# Antibody Fv variants against bacterial Hsp90

Target, bacterial heat-shock protein Hsp90: MKEITQIVQEMISAHSCYQGLKDAGQAYLDSIGTDMEKQAAKKLIEVTEDSVQSIDEVLEFFQSERGKQVFGEETAANLTKQAKEVKAKDGKYCFCPACTAGVELLKRKAEIL

Starting Fv, numbered sequentially along its heavy (H:) and light (L:) chains: VH: EVQLVQSGAEVKKPGSSVKVSCKASGGTFSFRKYSWVRQAPGQGLEWMGVINPYKGTTNYAQKFQGRVTITADESTSTAYMELSSLRSEDTAVYYCAREKKSFMGISFDYWGQGTLVTVSS VL: NFMLTQPHSVSESPGKTVTISCTRSSGSIGSSDVQWYQQRPGSAPTTVIYEDPGRFSGVPDRFSGSIDSSSNSASLTISGLKTEDEADYYCQSYDNSLGTYVFGGGTKLTVL

Every structure, gain, loss and neutral result described here was computed, not measured.

## H:Phe31Tyr

This mutation added a hydroxyl to a CDR-H1 ring. Its original contacts were unknown because the starting design could not be placed reliably on the target. Predicted affinity fell, and the starting design was kept. The variant's placement was also uncertain, so no contact explained the loss.

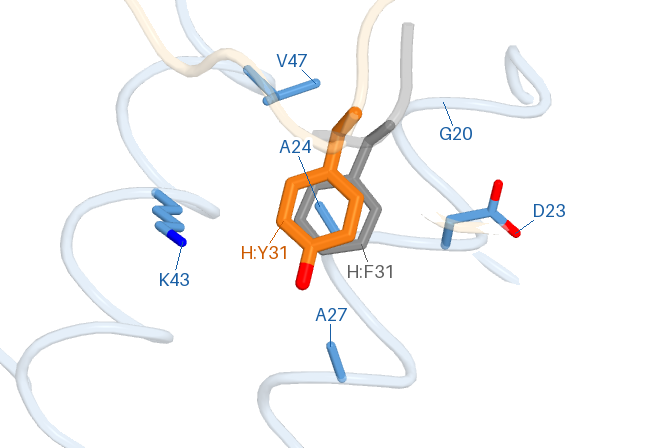
H:Phe31Tyr, with the old side chain in gray, the new one in orange, and target Gly20, Asp23, Ala24, Ala27, Lys43 and Val47 in blue. Throughout, dashed lines are the polar contacts of just the one model drawn; a bond that most other predictions lack is treated as absent in the text.

## L:Pro53Tyr

A rigid CDR-L2 proline with unknown partners became a large aromatic residue. The modelled interaction was essentially unchanged, no dependable pose emerged, and the mutation was set aside.

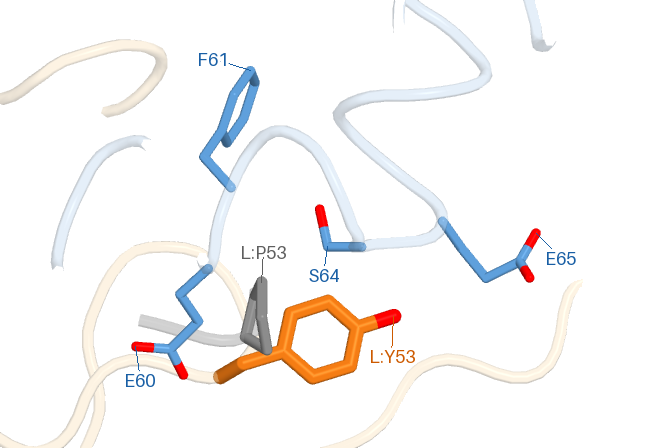
L:Pro53Tyr with target Glu60, Phe61, Ser64 and Glu65.

## H:Arg32Tyr and H:Phe103Tyr

Tyrosines replaced a positive residue in CDR-H1 and a nonpolar ring in CDR-H3, neither with established contacts. The pair was expected to hurt binding and was dropped. The geometry stayed unresolved, and the two effects could not be separated.

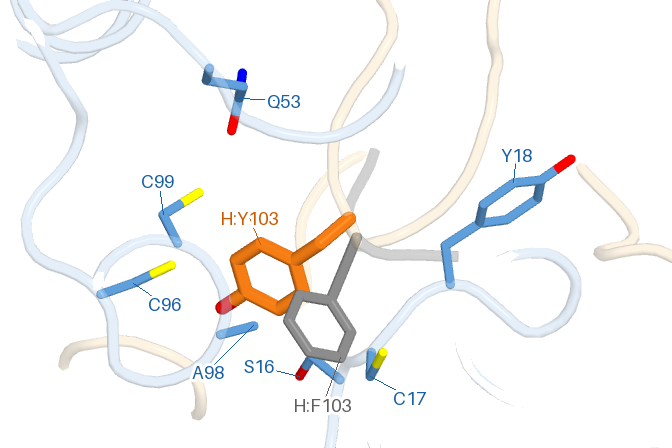
H:Phe103Tyr with target Tyr18, Gln53, Cys96 and neighbors, the old binder superimposed on the new pose.

## H:Phe31Tyr and H:Met104Tyr

The CDR-H1 tyrosine was combined with another in place of a flexible CDR-H3 methionine, whose partners were also unknown. By the model, this variant was less likely to bind than the starting design, and it was discarded. It lacked a reliable pose, and since H:Phe31Tyr was unfavorable alone, the role of H:Met104Tyr remained open.

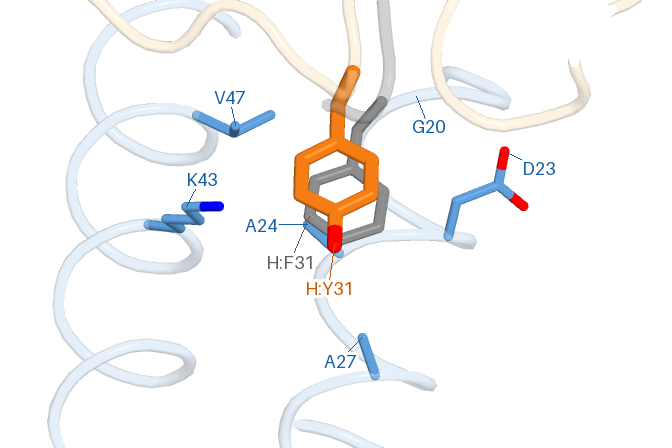
H:Phe31Tyr in the paired variant, with target Gly20, Asp23, Ala24, Ala27, Lys43 and Val47.

## H:Tyr54His and L:Asp52Ser

This variant shrank a CDR-H2 ring and removed a CDR-L2 negative charge, again at positions without defined contacts. The modelled interaction got weaker, leaving the starting design in place. The structure was too uncertain to suggest a cause.

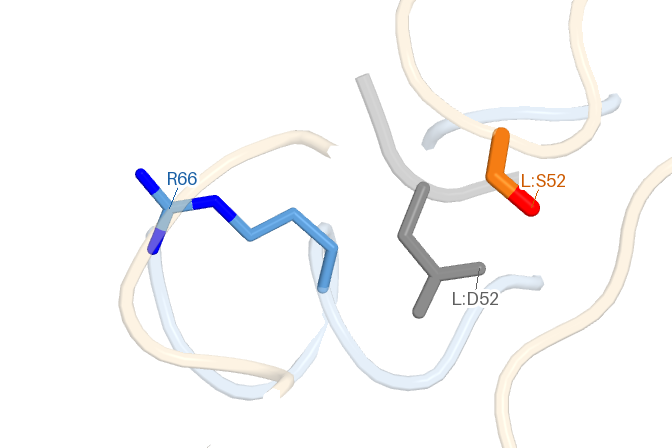
L:Asp52Ser with target Arg66.

## L:Ser32Tyr

A small CDR-L1 serine with no assigned partner became a bulky tyrosine. Predicted affinity declined, so serine stayed. Crowding was a possible reason, but no trustworthy pose was available to check it.

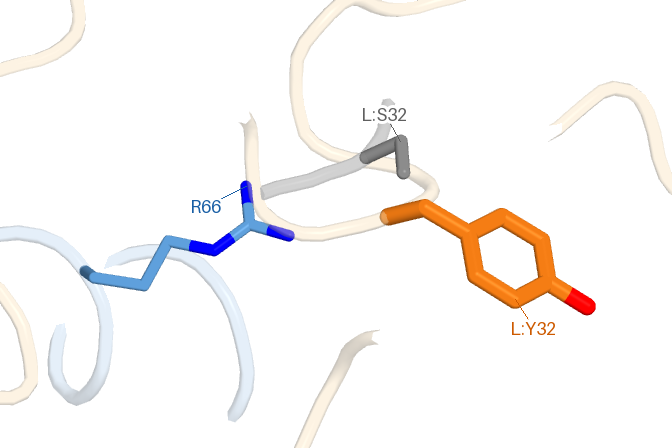
L:Ser32Tyr with target Arg66.

## L:Ser31Asp

The neighboring serine, also without known contacts, was exchanged for a negative residue. The change was expected neither to help nor to hurt and was not kept. The binding mode remained unclear.

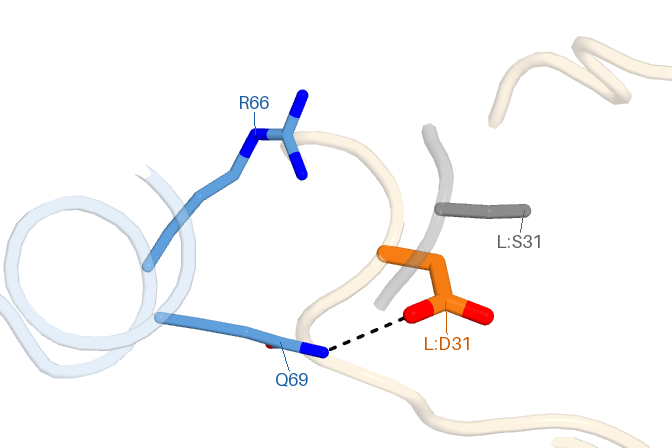
L:Ser31Asp with target Arg66 and Gln69.

## H:Gly27Asn

An amide side chain was added at a CDR-H1 glycine whose position on the target was undefined. Predicted affinity rose, making this the best design so far.

The complex could now be modelled with confidence. H:Asn27 lay against the target's helical Lys43 and Glu46 and hydrogen-bonded to Glu46 through both backbone and side chain. An amide is a good donor to a carboxylate, and replacing glycine may also have steadied the loop.

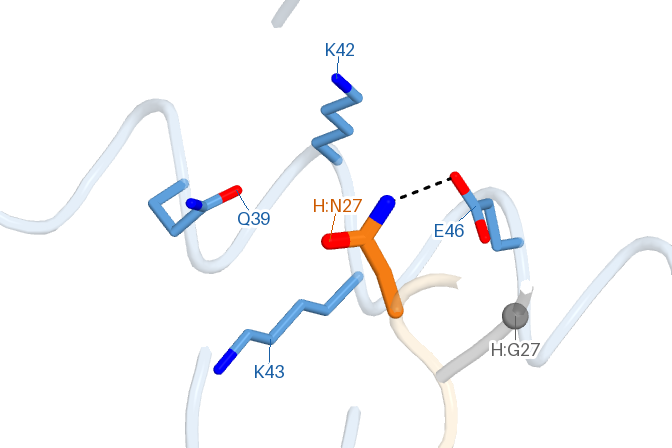
H:Gly27Asn with target Gln39, Lys42, Lys43 and Glu46, the old binder superimposed on the new pose.

## H:Thr28Leu and L:Pro53Asn

With H:Asn27 carried forward, leucine replaced a threonine resting on target Glu46 and Val47, and asparagine replaced a proline resting on target Glu60. The modelled interaction weakened, and both mutations were dropped. The pose became uncertain again. Leucine may have been too bulky beside the helix, but neither mutation was tested alone.

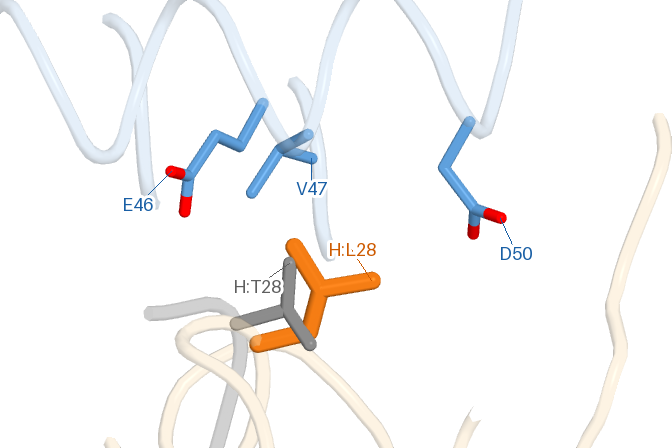
H:Thr28Leu with target Glu46, Val47 and Asp50.

## L:Gly54Gln

Glutamine replaced a CDR-L2 glycine that only grazed target Glu60. Predicted affinity held roughly steady, and the variant was not adopted.

L:Gln54 lay against target Glu57 and hydrogen-bonded to its backbone, while L:Asp52 gained a salt bridge to target Arg66. H:Arg32 traded packing against target Asp50 for a hydrogen bond to its backbone. However, H:Phe103 lost a backbone hydrogen bond to target Gln53, and H:Met104 left target Phe61. The gains and losses may have cancelled.

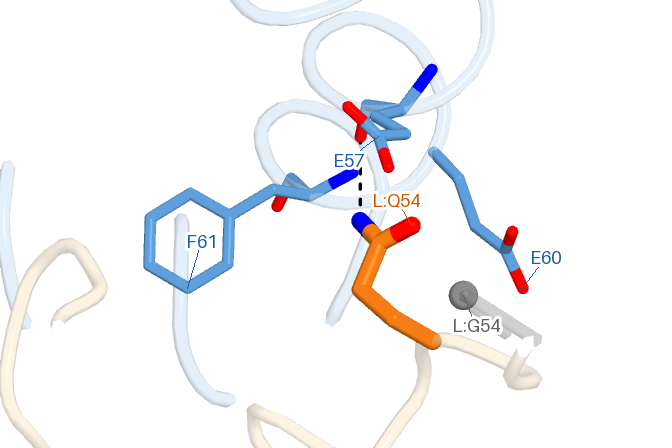
L:Gly54Gln with target Glu57, Glu60 and Phe61.

## H:Asn27Gly and L:Asp52Leu

This variant removed the asparagine that engaged target Lys43 and Glu46, and put leucine in place of an aspartate touching target Ser64. The model rated it less likely to bind, and it was discarded. It no longer had a well-defined pose. Losing the Glu46 hydrogen bonds was a plausible cause, although the leucine could also have contributed.

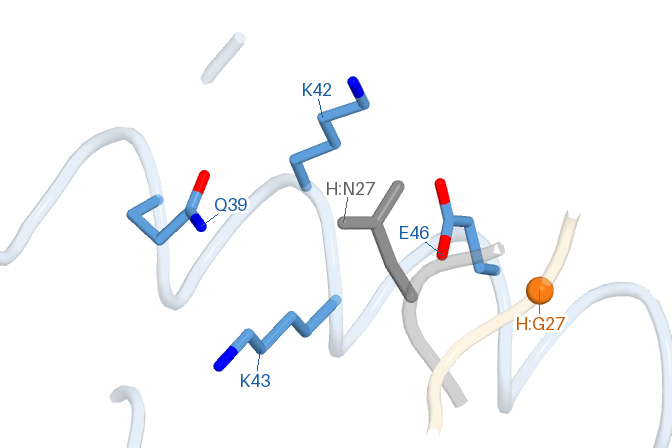
H:Asn27Gly with target Gln39, Lys42, Lys43 and Glu46.

## H:Phe31Ser

Serine replaced a ring that, in the best design so far, sat between two helical stretches of the target, touching Gly20, Asp23, Ala24, Ala27, Lys43 and Val47. Predicted affinity fell sharply, and phenylalanine was retained.

The variant could not be positioned reliably. The target's small glycine and alanines probably left a largely nonpolar hollow that serine could not fill. The earlier loss with tyrosine suggested that an extra hydroxyl was also unwelcome there.

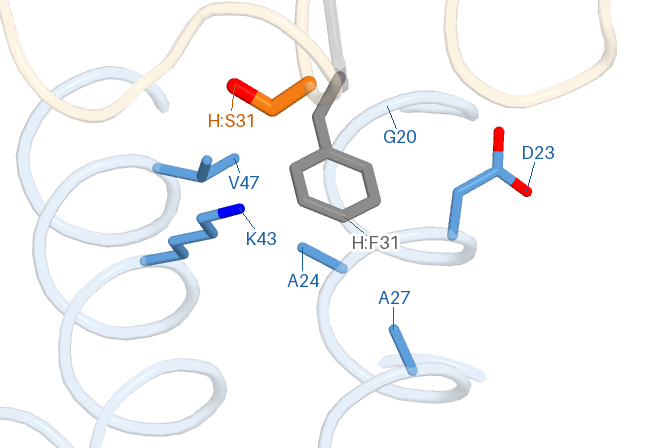
H:Phe31Ser with target Gly20, Asp23, Ala24, Ala27, Lys43 and Val47, the variant superimposed on the earlier design's pose.

## L:Asp33Ser

This mutation removed a CDR-L1 aspartate that lay against target Arg66 and formed a salt bridge with it. The modelled interaction got much stronger, and the variant became the best design so far.

L:Ser33 made only marginal contact with target Arg66, and H:Phe103 lost its backbone hydrogen bond to target Gln53, so the contacts did not explain the gain. One possibility was that stripping water from the aspartate had cost more than its salt bridge returned.

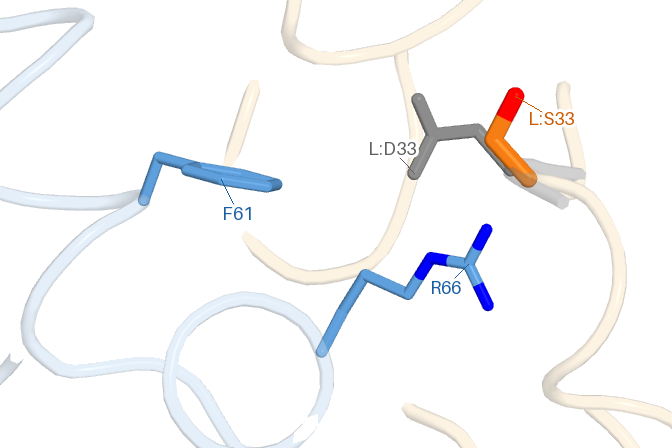
L:Asp33Ser with target Phe61 and Arg66.

## L:Gly30Arg

In the design carrying H:Asn27 and L:Ser33, arginine replaced a CDR-L1 glycine whose backbone hydrogen-bonded to target Arg66. By the model, binding was about as likely as before, and glycine stayed.

L:Arg30 merely brushed target Arg66 and Gln69. H:Tyr54 gained contact with target Ala27, but H:Phe103 left target Phe62 and Phe71, and L:Ile67 left target Glu65. The long positive side chain apparently found no useful partner.

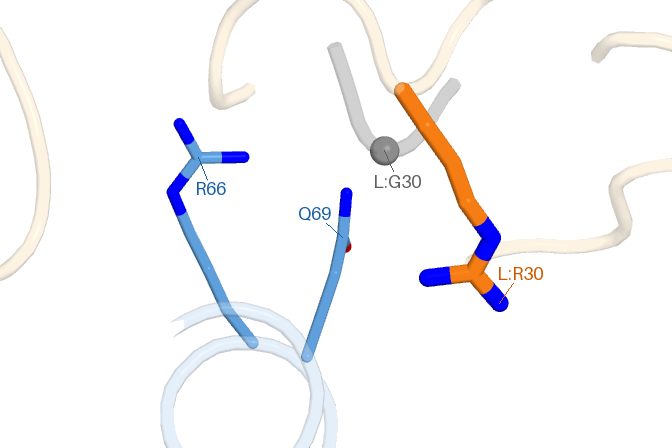
L:Gly30Arg with target Arg66 and Gln69.

## H:Lys55Arg and L:Gly54Gln

Arginine replaced a CDR-H2 lysine that scarcely reached target Asp23, and glutamine again replaced the glycine near target Glu60. Together they were expected to help binding, and both were carried forward.

H:Arg55 formed a salt bridge with target Asp23. L:Gln54 touched target Glu57 and Phe61 and hydrogen-bonded to the Glu57 backbone. H:Met104 shifted from target Phe61 to Arg66 and Val70, the L:Ser32 backbone bonded to target Arg66, and L:Pro53 lost its packing against target Glu60. Arginine's broad guanidinium group pairs well with a carboxylate, making the salt bridge a plausible contributor. However, glutamine's neutral result had come from a different background, so neither mutation could take sole credit.

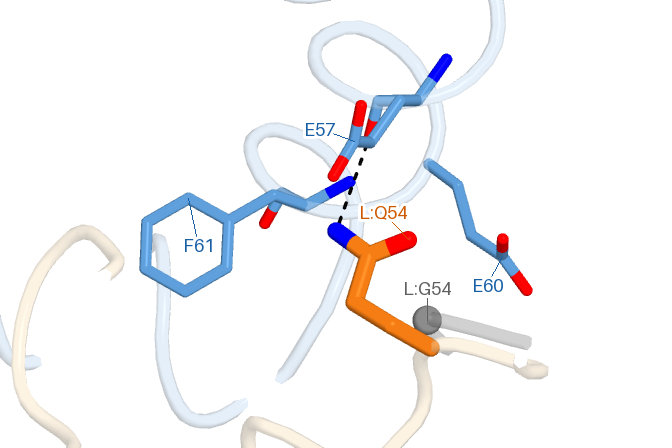
L:Gly54Gln in the paired variant, with target Glu57, Glu60 and Phe61.

## L:Gly30Asn and L:Pro53Ser

Asparagine replaced the glycine whose backbone now bonded to target Arg66 and Gln69, and serine replaced the proline now resting on target Ser64. Predicted affinity rose, and both mutations were kept.

L:Asn30 preserved only the backbone bond to target Arg66, and L:Ser53 lightly touched target Glu60 and Ser64. H:Asn27 gained contact with target Lys42, while H:Phe103 lost contact with target Gln53. These shifts did not clearly account for the gain, which may have reflected altered loop conformations.

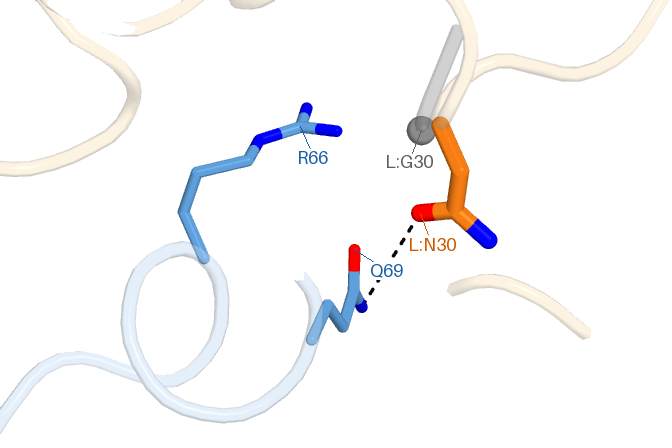
L:Gly30Asn with target Arg66 and Gln69.

## The resulting design and the target's preferences

The best design overall carried H:Gly27Asn, H:Lys55Arg, L:Gly30Asn, L:Asp33Ser, L:Pro53Ser and L:Gly54Gln. Its interface was confidently modelled, and its predicted affinity was far above that of the start.

Final sequence: VH: EVQLVQSGAEVKKPGSSVKVSCKASGNTFSFRKYSWVRQAPGQGLEWMGVINPYRGTTNYAQKFQGRVTITADESTSTAYMELSSLRSEDTAVYYCAREKKSFMGISFDYWGQGTLVTVSS VL: NFMLTQPHSVSESPGKTVTISCTRSSGSINSSSVQWYQQRPGSAPTTVIYEDSQRFSGVPDRFSGSIDSSSNSASLTISGLKTEDEADYYCQSYDNSLGTYVFGGGTKLTVL

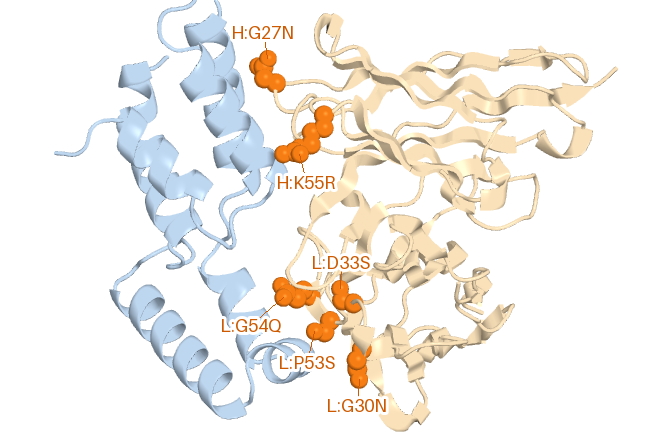
The final complex, with the target in pale blue, the binder in pale orange and side chains differing from the start as orange spheres.

On the heavy chain, the predictions most clearly favored phenylalanine at H:31, between the helices bearing target Ala24 and Val47, and asparagine at H:27, hydrogen-bonding to target Glu46. Positive side chains met the surrounding acids: H:Arg55 paired with target Asp23, and H:Arg32 and H:Arg98 with target Asp50. Nonpolar H:Phe103 covered target Val58 and Phe61, while H:Met104 lay against target Arg66 and Val70.

On the light chain, the predictions favored compact, mostly neutral residues around target Arg66, especially serine at L:33. That arginine was held by the backbones of L:Ile29, L:Asn30 and L:Ser32 and by a salt bridge from L:Asp52. Nearby, L:Tyr50 hydrogen-bonded to target Glu57, and L:Gln54 rested on target Glu60 and Phe61.

The predictions argued against serine or tyrosine at H:31, glycine at H:27, tyrosine at L:32 and aspartate at L:33, despite its salt bridge. Substitutions at H:28, H:32, H:54, H:103, H:104 and L:52, along with L:Pro53Asn, were tested only in unfavorable pairs, so the case against each was weaker. No variant that introduced tyrosine or leucine raised predicted affinity.